# Editing a nanobody against a bacterial DUF4178 domain-containing protein

Target sequence: MKITRSFGEYFKYSLHDAKVQKIEYTDGNLIFTLDYIFSYDNGDEQTHKAKIVFEKCDIDDLEIFVFDSTILDTFTGKRIELPQYKQEYSESEFEVITETYNWGRAVLKGWLWTEGNPVHCIMNIYFTGDMVYVIE

Starting nanobody: EVQLVESGGGVVQPGGSLRLSCAASGFIFSYANMYWYRQAAGIERELIATIYSDGSADYVDSVKGRFTISRDNSENTMYLQMNSLRAEDTGLYYCARIRRSRPAGNYWGQGTLVTVSS

Folding the sequences together gives this model.
Amino acid sequence: MKITRSFGEYFKYSLHDAKVQKIEYTDGNLIFTLDYIFSYDNGDEQTHKAKIVFEKCDIDDLEIFVFDSTILDTFTGKRIELPQYKQEYSESEFEVITETYNWGRAVLKGWLWTEGNPVHCIMNIYFTGDMVYVIE
Amino acid sequence: EVQLVESGGGVVQPGGSLRLSCAASGFIFSYANMYWYRQAAGIERELIATIYSDGSADYVDSVKGRFTISRDNSENTMYLQMNSLRAEDTGLYYCARIRRSRPAGNYWGQGTLVTVSS
Repeated sequence: MKITRSFGEYFKYSLHDAKVQKIEYTDGNLIFTLDYIFSYDNGDEQTHKAKIVFEKCDIDDLEIFVFDSTILDTFTGKRIELPQYKQEYSESEFEVITETYNWGRAVLKGWLWTEGNPVHCIMNIYFTGDMVYVIE
Repeated sequence: EVQLVESGGGVVQPGGSLRLSCAASGFIFSYANMYWYRQAAGIERELIATIYSDGSADYVDSVKGRFTISRDNSENTMYLQMNSLRAEDTGLYYCARIRRSRPAGNYWGQGTLVTVSS
């Protein structure tokens, strides 16, 4: 089942607490594979296996900020490109805590789970097509 | 520094063909989406074709089936094969690197002129 996200109104699917397990880019589409996402119907929470597709995405416009440390008041980190993310964090999952959407932009903030302590990670996604939920 | 240099423009009769080239330097070409735009006299530049970093392509309807965009990442070069040319294809053809996250990252070549006339 495919659902296109609308903006500026309630949308029943949430990425909160979902873990992004794989990020792929093909045919101009940025594709996130998640362990599952939530929906809320009549007070009931349901889980769904899902992919999120950002259509007509420029790969070098995907901003991935990975922090080095969040233990103290000092914040350091790096901005990386998708190929470097896939190489360095191939075994990591990105747990989404905060999600924000504007027309043509998505901002996901959360925890990048590595072998050590998890680190903060922010992904800014720019796209000119639709944001599509591919739900089992 | 980013440089984009178009070549391959010229004068051709209707129904003819031309192959445009865009030589790129100063960035990691294989990571970038690249674009062809054209500009006819008195009209704003229009996007005509996009080639994504993975080699897939999109076209506007007016050129679909006649134009083919391609890239050679080993040569840092993008191409536009233009077939079945029409008078309305006349214009200045630009290659571009457009980066929406960084407006200062937008670059244009100087353009190459294509004239389709009998």

The target was a bacterial DUF4178 domain-containing protein. The site included an acidic stretch of Asp58, Ile59, Asp60 and Asp61, along with Tyr25, Gly28, Lys56 and residues Tyr126 to Thr128.

Structures and outcomes alike came from computer predictions rather than measurements. Each trial was compared with the parent sequence, meaning the best design up to that point. Nanobody residues are numbered sequentially along the chain, and its three binding loops are called CDR1, CDR2 and CDR3.

## Trial 1: p.Ser53Asp

Introduced into CDR2, p.Ser53Asp lowered the predicted affinity and was dropped. It replaced a small hydroxyl side chain with a negatively charged one. Neither the starting nanobody nor the variant could be placed reliably on the target, so contacts could not explain the loss.

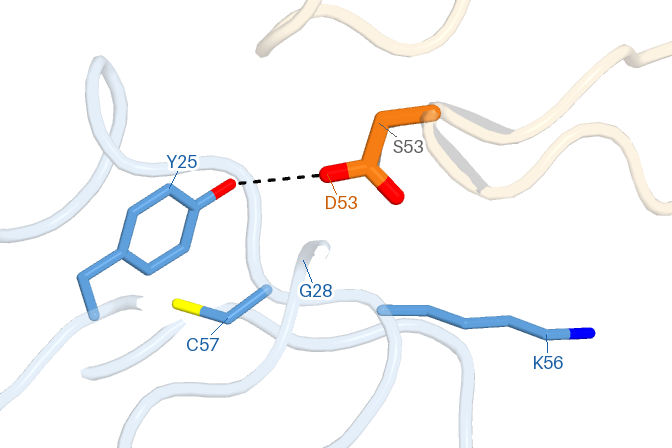
The p.Ser53Asp edit near target Tyr25, Gly28 and Lys56 (blue), with the old binder overlaid on the new pose, the old side chain gray and the new one orange. Dashes in these pictures mark polar contacts in a single prediction; the discussion ignores those that don't recur across predictions.

## Trial 2: p.Tyr52Val

The p.Tyr52Val variant was expected to bind about as well as the parent sequence. Trading this CDR2 aromatic ring for a small branched side chain left the binding mode uncertain, and Tyr52 stayed.

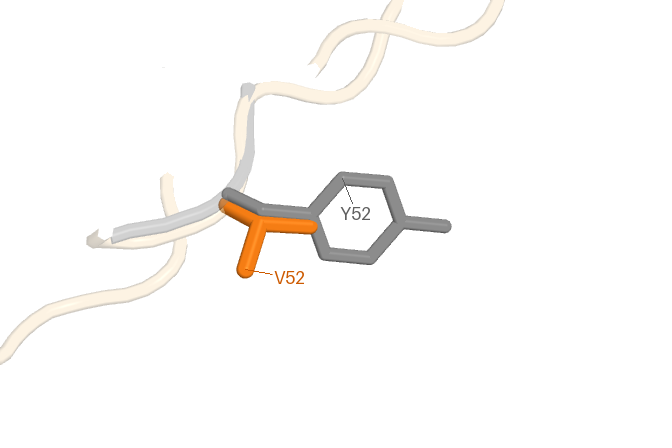
The p.Tyr52Val edit, with the old binder overlaid on the new pose and no target residue close enough to draw.

## Trial 3: p.Ser56Gln

In predicted binding, p.Ser56Gln made the nanobody superior to the parent sequence, and it was carried forward. The complex now had a credible arrangement. However, the longer CDR2 side chain made no consistent contact with the target, leaving the reason for the gain unclear.

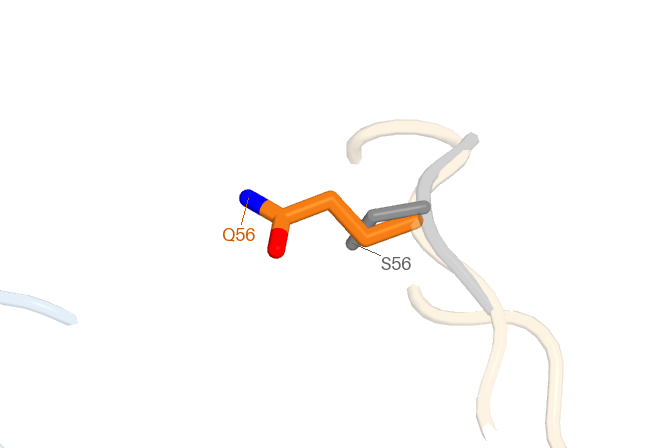
The p.Ser56Gln edit, with the old binder overlaid on the new pose and no target residue within drawing range.

## Trial 4: p.Arg102Lys

In CDR3, p.Arg102Lys compromised the modelled affinity. The binder's Arg102 had sat near target Arg79, an apparently awkward pairing of positive charges. Lysine kept that charge, and the variant no longer docked convincingly. The contacts did not reveal why arginine fared better, but it was retained.

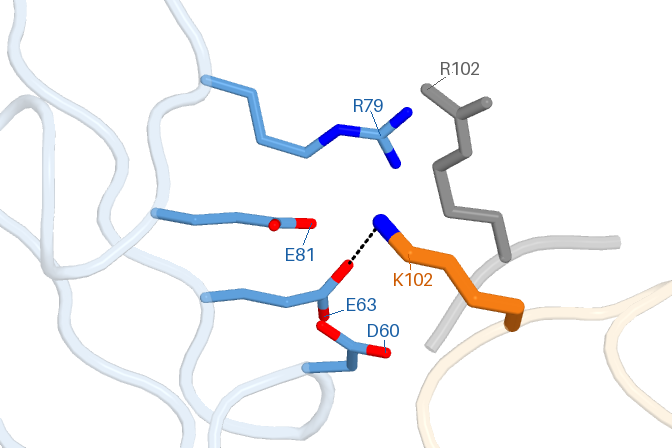
The p.Arg102Lys edit with target Asp60, Glu63, Arg79 and Glu81.

## Trial 5: p.Ser101Gly

The p.Ser101Gly variant was predicted to bind more weakly than the parent sequence and was set aside. In CDR3, Ser101 had hydrogen-bonded to target Asp61 through both backbone and side chain, while resting against Asp61 and Glu63. With glycine, no dependable pose emerged, perhaps because removing the side chain cost contacts and loosened the loop.

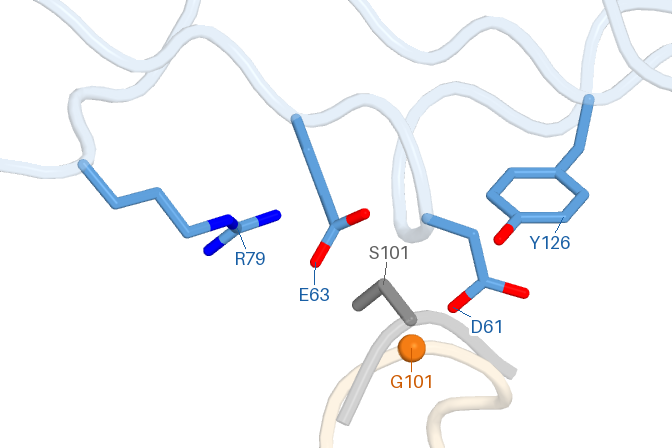
The p.Ser101Gly edit with target Asp61, Glu63, Arg79 and Tyr126.

## Trial 6: p.Ser53Val

With p.Ser53Val, the binder surpassed the parent sequence in computed binding and replaced it. Serine had hydrogen-bonded to target Tyr25, whereas valine nestled against target Gly28 and Lys56. A compact nonpolar group plausibly suited the exposed glycine backbone and the lysine's hydrocarbon stem.

The pose also shifted. In CDR1, Ile28 left target Glu81 and Pro83, while Tyr31 moved from target Pro83 to Tyr25 and formed backbone-to-backbone hydrogen bonds with Ile59 and Asp60.

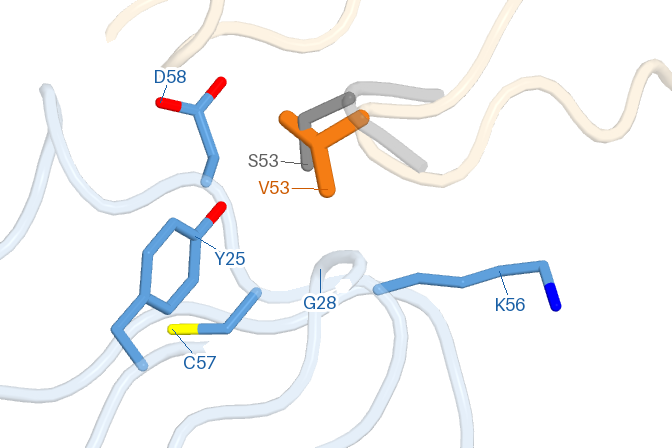
The p.Ser53Val edit near target Tyr25, Gly28 and Lys56, with the old binder overlaid on the new pose.

## Trial 7: p.Val53Trp

Introducing p.Val53Trp sharply reduced the predicted affinity, so valine stayed. Its fit against target Gly28 and Lys56 gave way to an unresolved binding mode. Tryptophan's double ring was probably too bulky for that space.

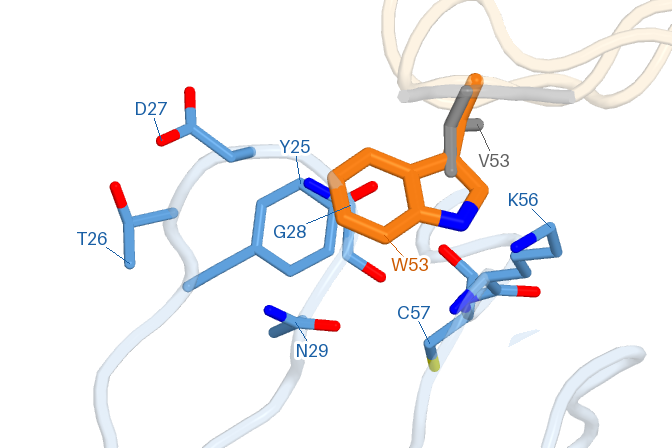
The p.Val53Trp variant overlaid on the earlier pose, near target Tyr25, Asp27, Gly28 and Lys56.

## Trial 8: p.Ser101Tyr

The p.Ser101Tyr variant showed modelled binding on par with the parent sequence and was not adopted. Tyrosine kept the backbone hydrogen bond to target Asp61 and the contact with Tyr126, but lost serine's side-chain bond to Asp61 and its contact with Glu63. Instead, it leaned on target Asp61 and Arg105 and hydrogen-bonded to the backbone of Trp103. These gains and losses, with a few elsewhere, may have cancelled out.

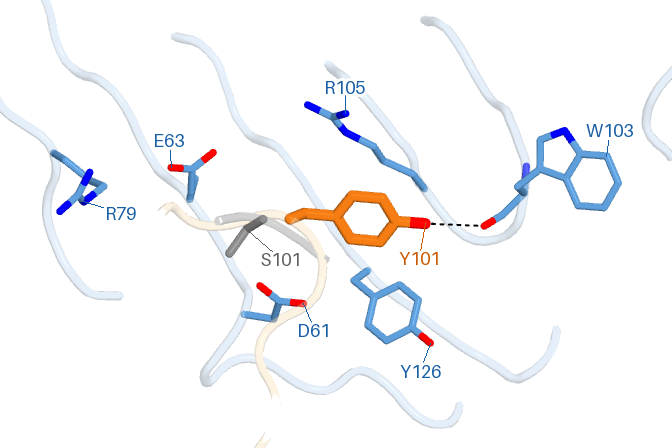
The p.Ser101Tyr edit with target Asp61, Glu63, Trp103, Arg105 and Tyr126.

## Trial 9: p.Arg97Lys

For predicted binding, p.Arg97Lys put the nanobody ahead of the parent sequence, and it was kept. At this CDR3 position, both residues formed salt bridges with target Asp58 and Asp60 and lay against Asp60. Lysine's smaller charged tip may have fitted better, though the unchanged contacts could not establish that.

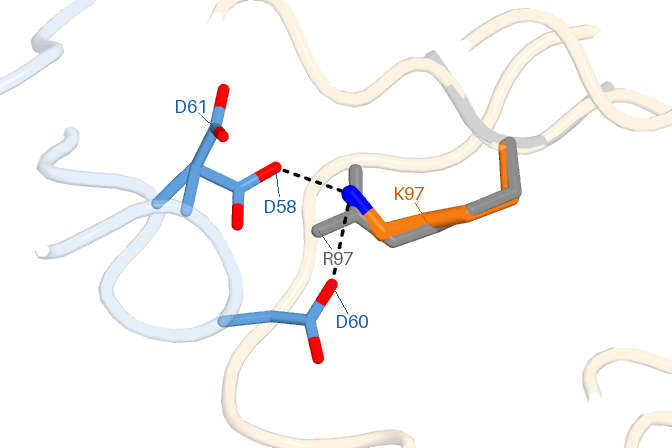
The p.Arg97Lys edit with target Asp58, Asp60 and Asp61.

## Trial 10: p.Asp54Tyr

Placed in CDR2, p.Asp54Tyr severely compromised the computed affinity and was discarded. Asp54 had rested against target Lys56 and formed a salt bridge with it. The tyrosine variant had no trustworthy placement, suggesting that this charge pair helped to position the loop.

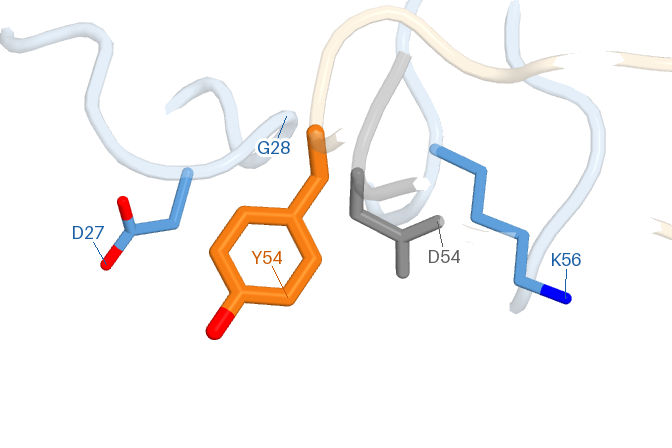
The p.Asp54Tyr edit with target Asp27, Gly28 and Lys56.

## Trial 11: p.Ile28Thr

The p.Ile28Thr variant was expected to bind more strongly and became the parent sequence. In CDR1, Ile28 had been left without a stable target contact, and threonine only grazed target Asp60. A smaller, polar residue may have suited the edge of the acidic patch, but so faint a contact explained little.

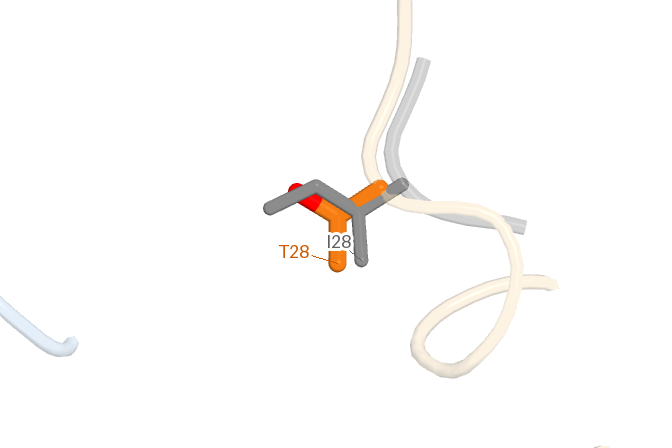
The p.Ile28Thr edit, with no target residue near enough to be shown.

## Trial 12: p.Asn33Asp

In modelled binding, p.Asn33Asp left the nanobody inferior to the parent sequence, so CDR1 kept its asparagine. Aspartate preserved the backbone hydrogen bond to target Asp58 but lost the bond to Thr128, and it brought a negative charge up against Asp58. Repulsion was a likely cause. The salt bridge from binder Asp54 to target Lys56 also disappeared, although binder Arg100 gained one with Asp61.

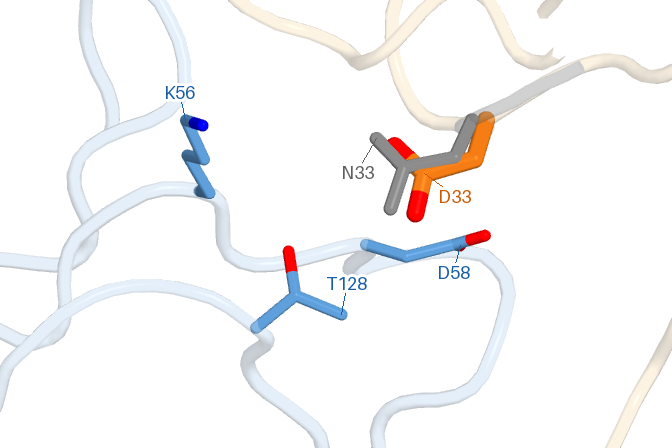
The p.Asn33Asp edit with target Lys56, Asp58 and Thr128.

## Trial 13: p.Arg99Ser

Introduced into CDR3, p.Arg99Ser greatly lowered the predicted affinity and was dropped. Arginine had formed a salt bridge with target Asp60 and lain against Asp61, whereas serine offered only a hydrogen bond to Asp61. Binder Lys97 also lost its bridge to target Asp58, and binder Phe27 its contact with Asp60. A short neutral side chain apparently could not replace a long positive one among these acids.

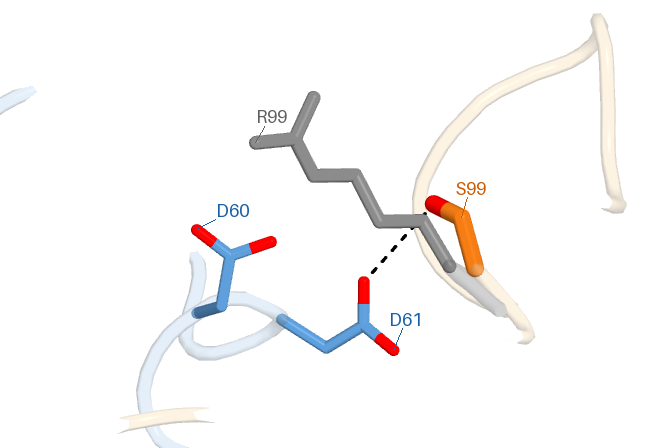
The p.Arg99Ser edit with target Asp60 and Asp61.

## Trial 14: p.Asp54Tyr

Tried again with Thr28 now in the binder, p.Asp54Tyr gave far weaker predicted binding than the parent sequence, and aspartate stayed. Tyrosine settled against target Asp27 and Gly28, giving up the salt bridge to Lys56. Binder Val53 moved from target Gly28 and Lys56 to Tyr25, and binder Asn33 lost its bond to Thr128. The new packing seemingly could not repay those losses.

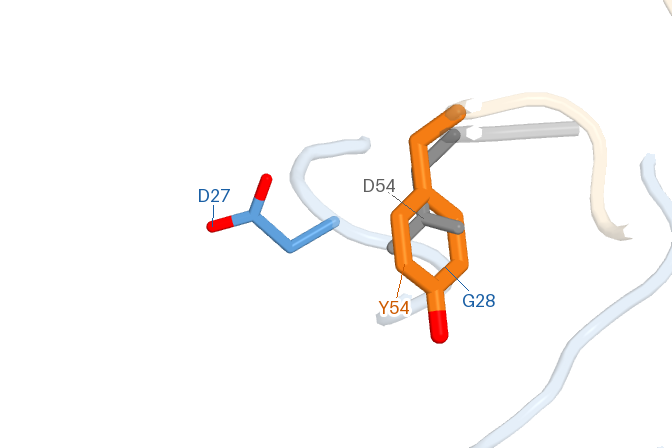
The p.Asp54Tyr edit near target Asp27 and Gly28, with the old binder overlaid on the new pose.

## Trial 15: p.Val53Asn

In computed binding, p.Val53Asn made the nanobody far inferior to the parent sequence and was not kept. Asparagine exchanged valine's packing against target Gly28 and Lys56 for hydrogen bonds to Tyr25 and the Cys57 backbone. In CDR1, Phe27 lost its contact with target Asp60, Tyr31 its backbone bond to Asp60, and Asn33 its bond to Thr128. Satisfying the new polar group may have drawn the binder out of alignment.

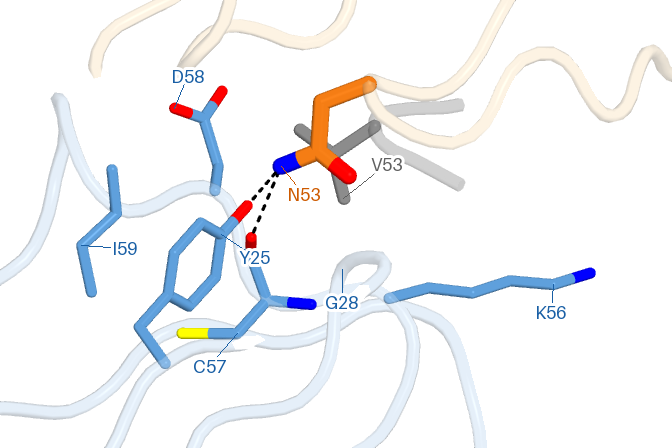
The p.Val53Asn edit with target Tyr25, Gly28, Lys56 and Cys57.

## The resulting design

The best design was the one from trial 11, combining p.Ile28Thr, p.Ser53Val, p.Ser56Gln and p.Arg97Lys. It was predicted to bind far better than the start, with moderate confidence in the modelled interface.

Final sequence: EVQLVESGGGVVQPGGSLRLSCAASGFTFSYANMYWYRQAAGIERELIATIYVDGQADYVDSVKGRFTISRDNSENTMYLQMNSLRAEDTGLYYCAKIRRSRPAGNYWGQGTLVTVSS

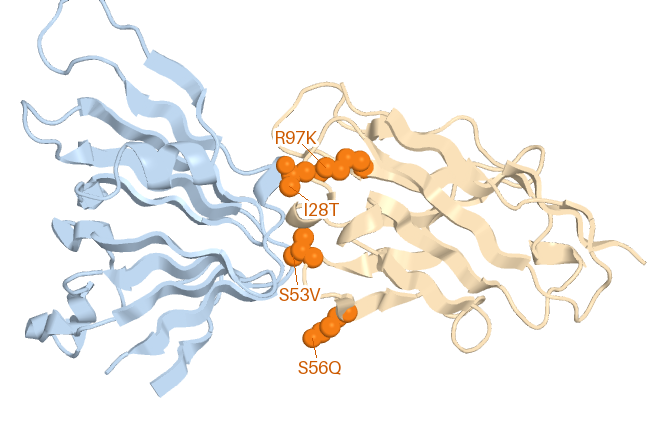
The final complex, with the target pale blue, the binder pale orange and the side chains that differ from the start as orange spheres.

## What this target wants from a binder

The predictions favored positive CDR3 side chains facing the acidic stretch, with Lys97 bridging to target Asp58 and Asp60, and Arg99 to Asp60. The backbones of binder Arg100 and Ser101 held target Asp61. Position 101 accepted serine or tyrosine, and position 102 did better with arginine than lysine.

In CDR1, the favored design set aromatic Phe27 and Tyr31 against target Asp60, with Tyr31 also bonding to the target backbone. Threonine was preferred to isoleucine at binder position 28, and neutral Asn33 reached target Thr128. CDR2 gathered around target Lys56, with packing from compact, nonpolar Val53 and from Tyr52, a salt bridge from Asp54 and, in the final model, a hydrogen bond from Gln56.

The predictions argued against polar, acidic or very bulky residues at binder position 53, an acid at 33 and glycine at 101. They also strongly disfavored giving up the salt bridges at 54 and 99, even when the replacement made new contacts of its own.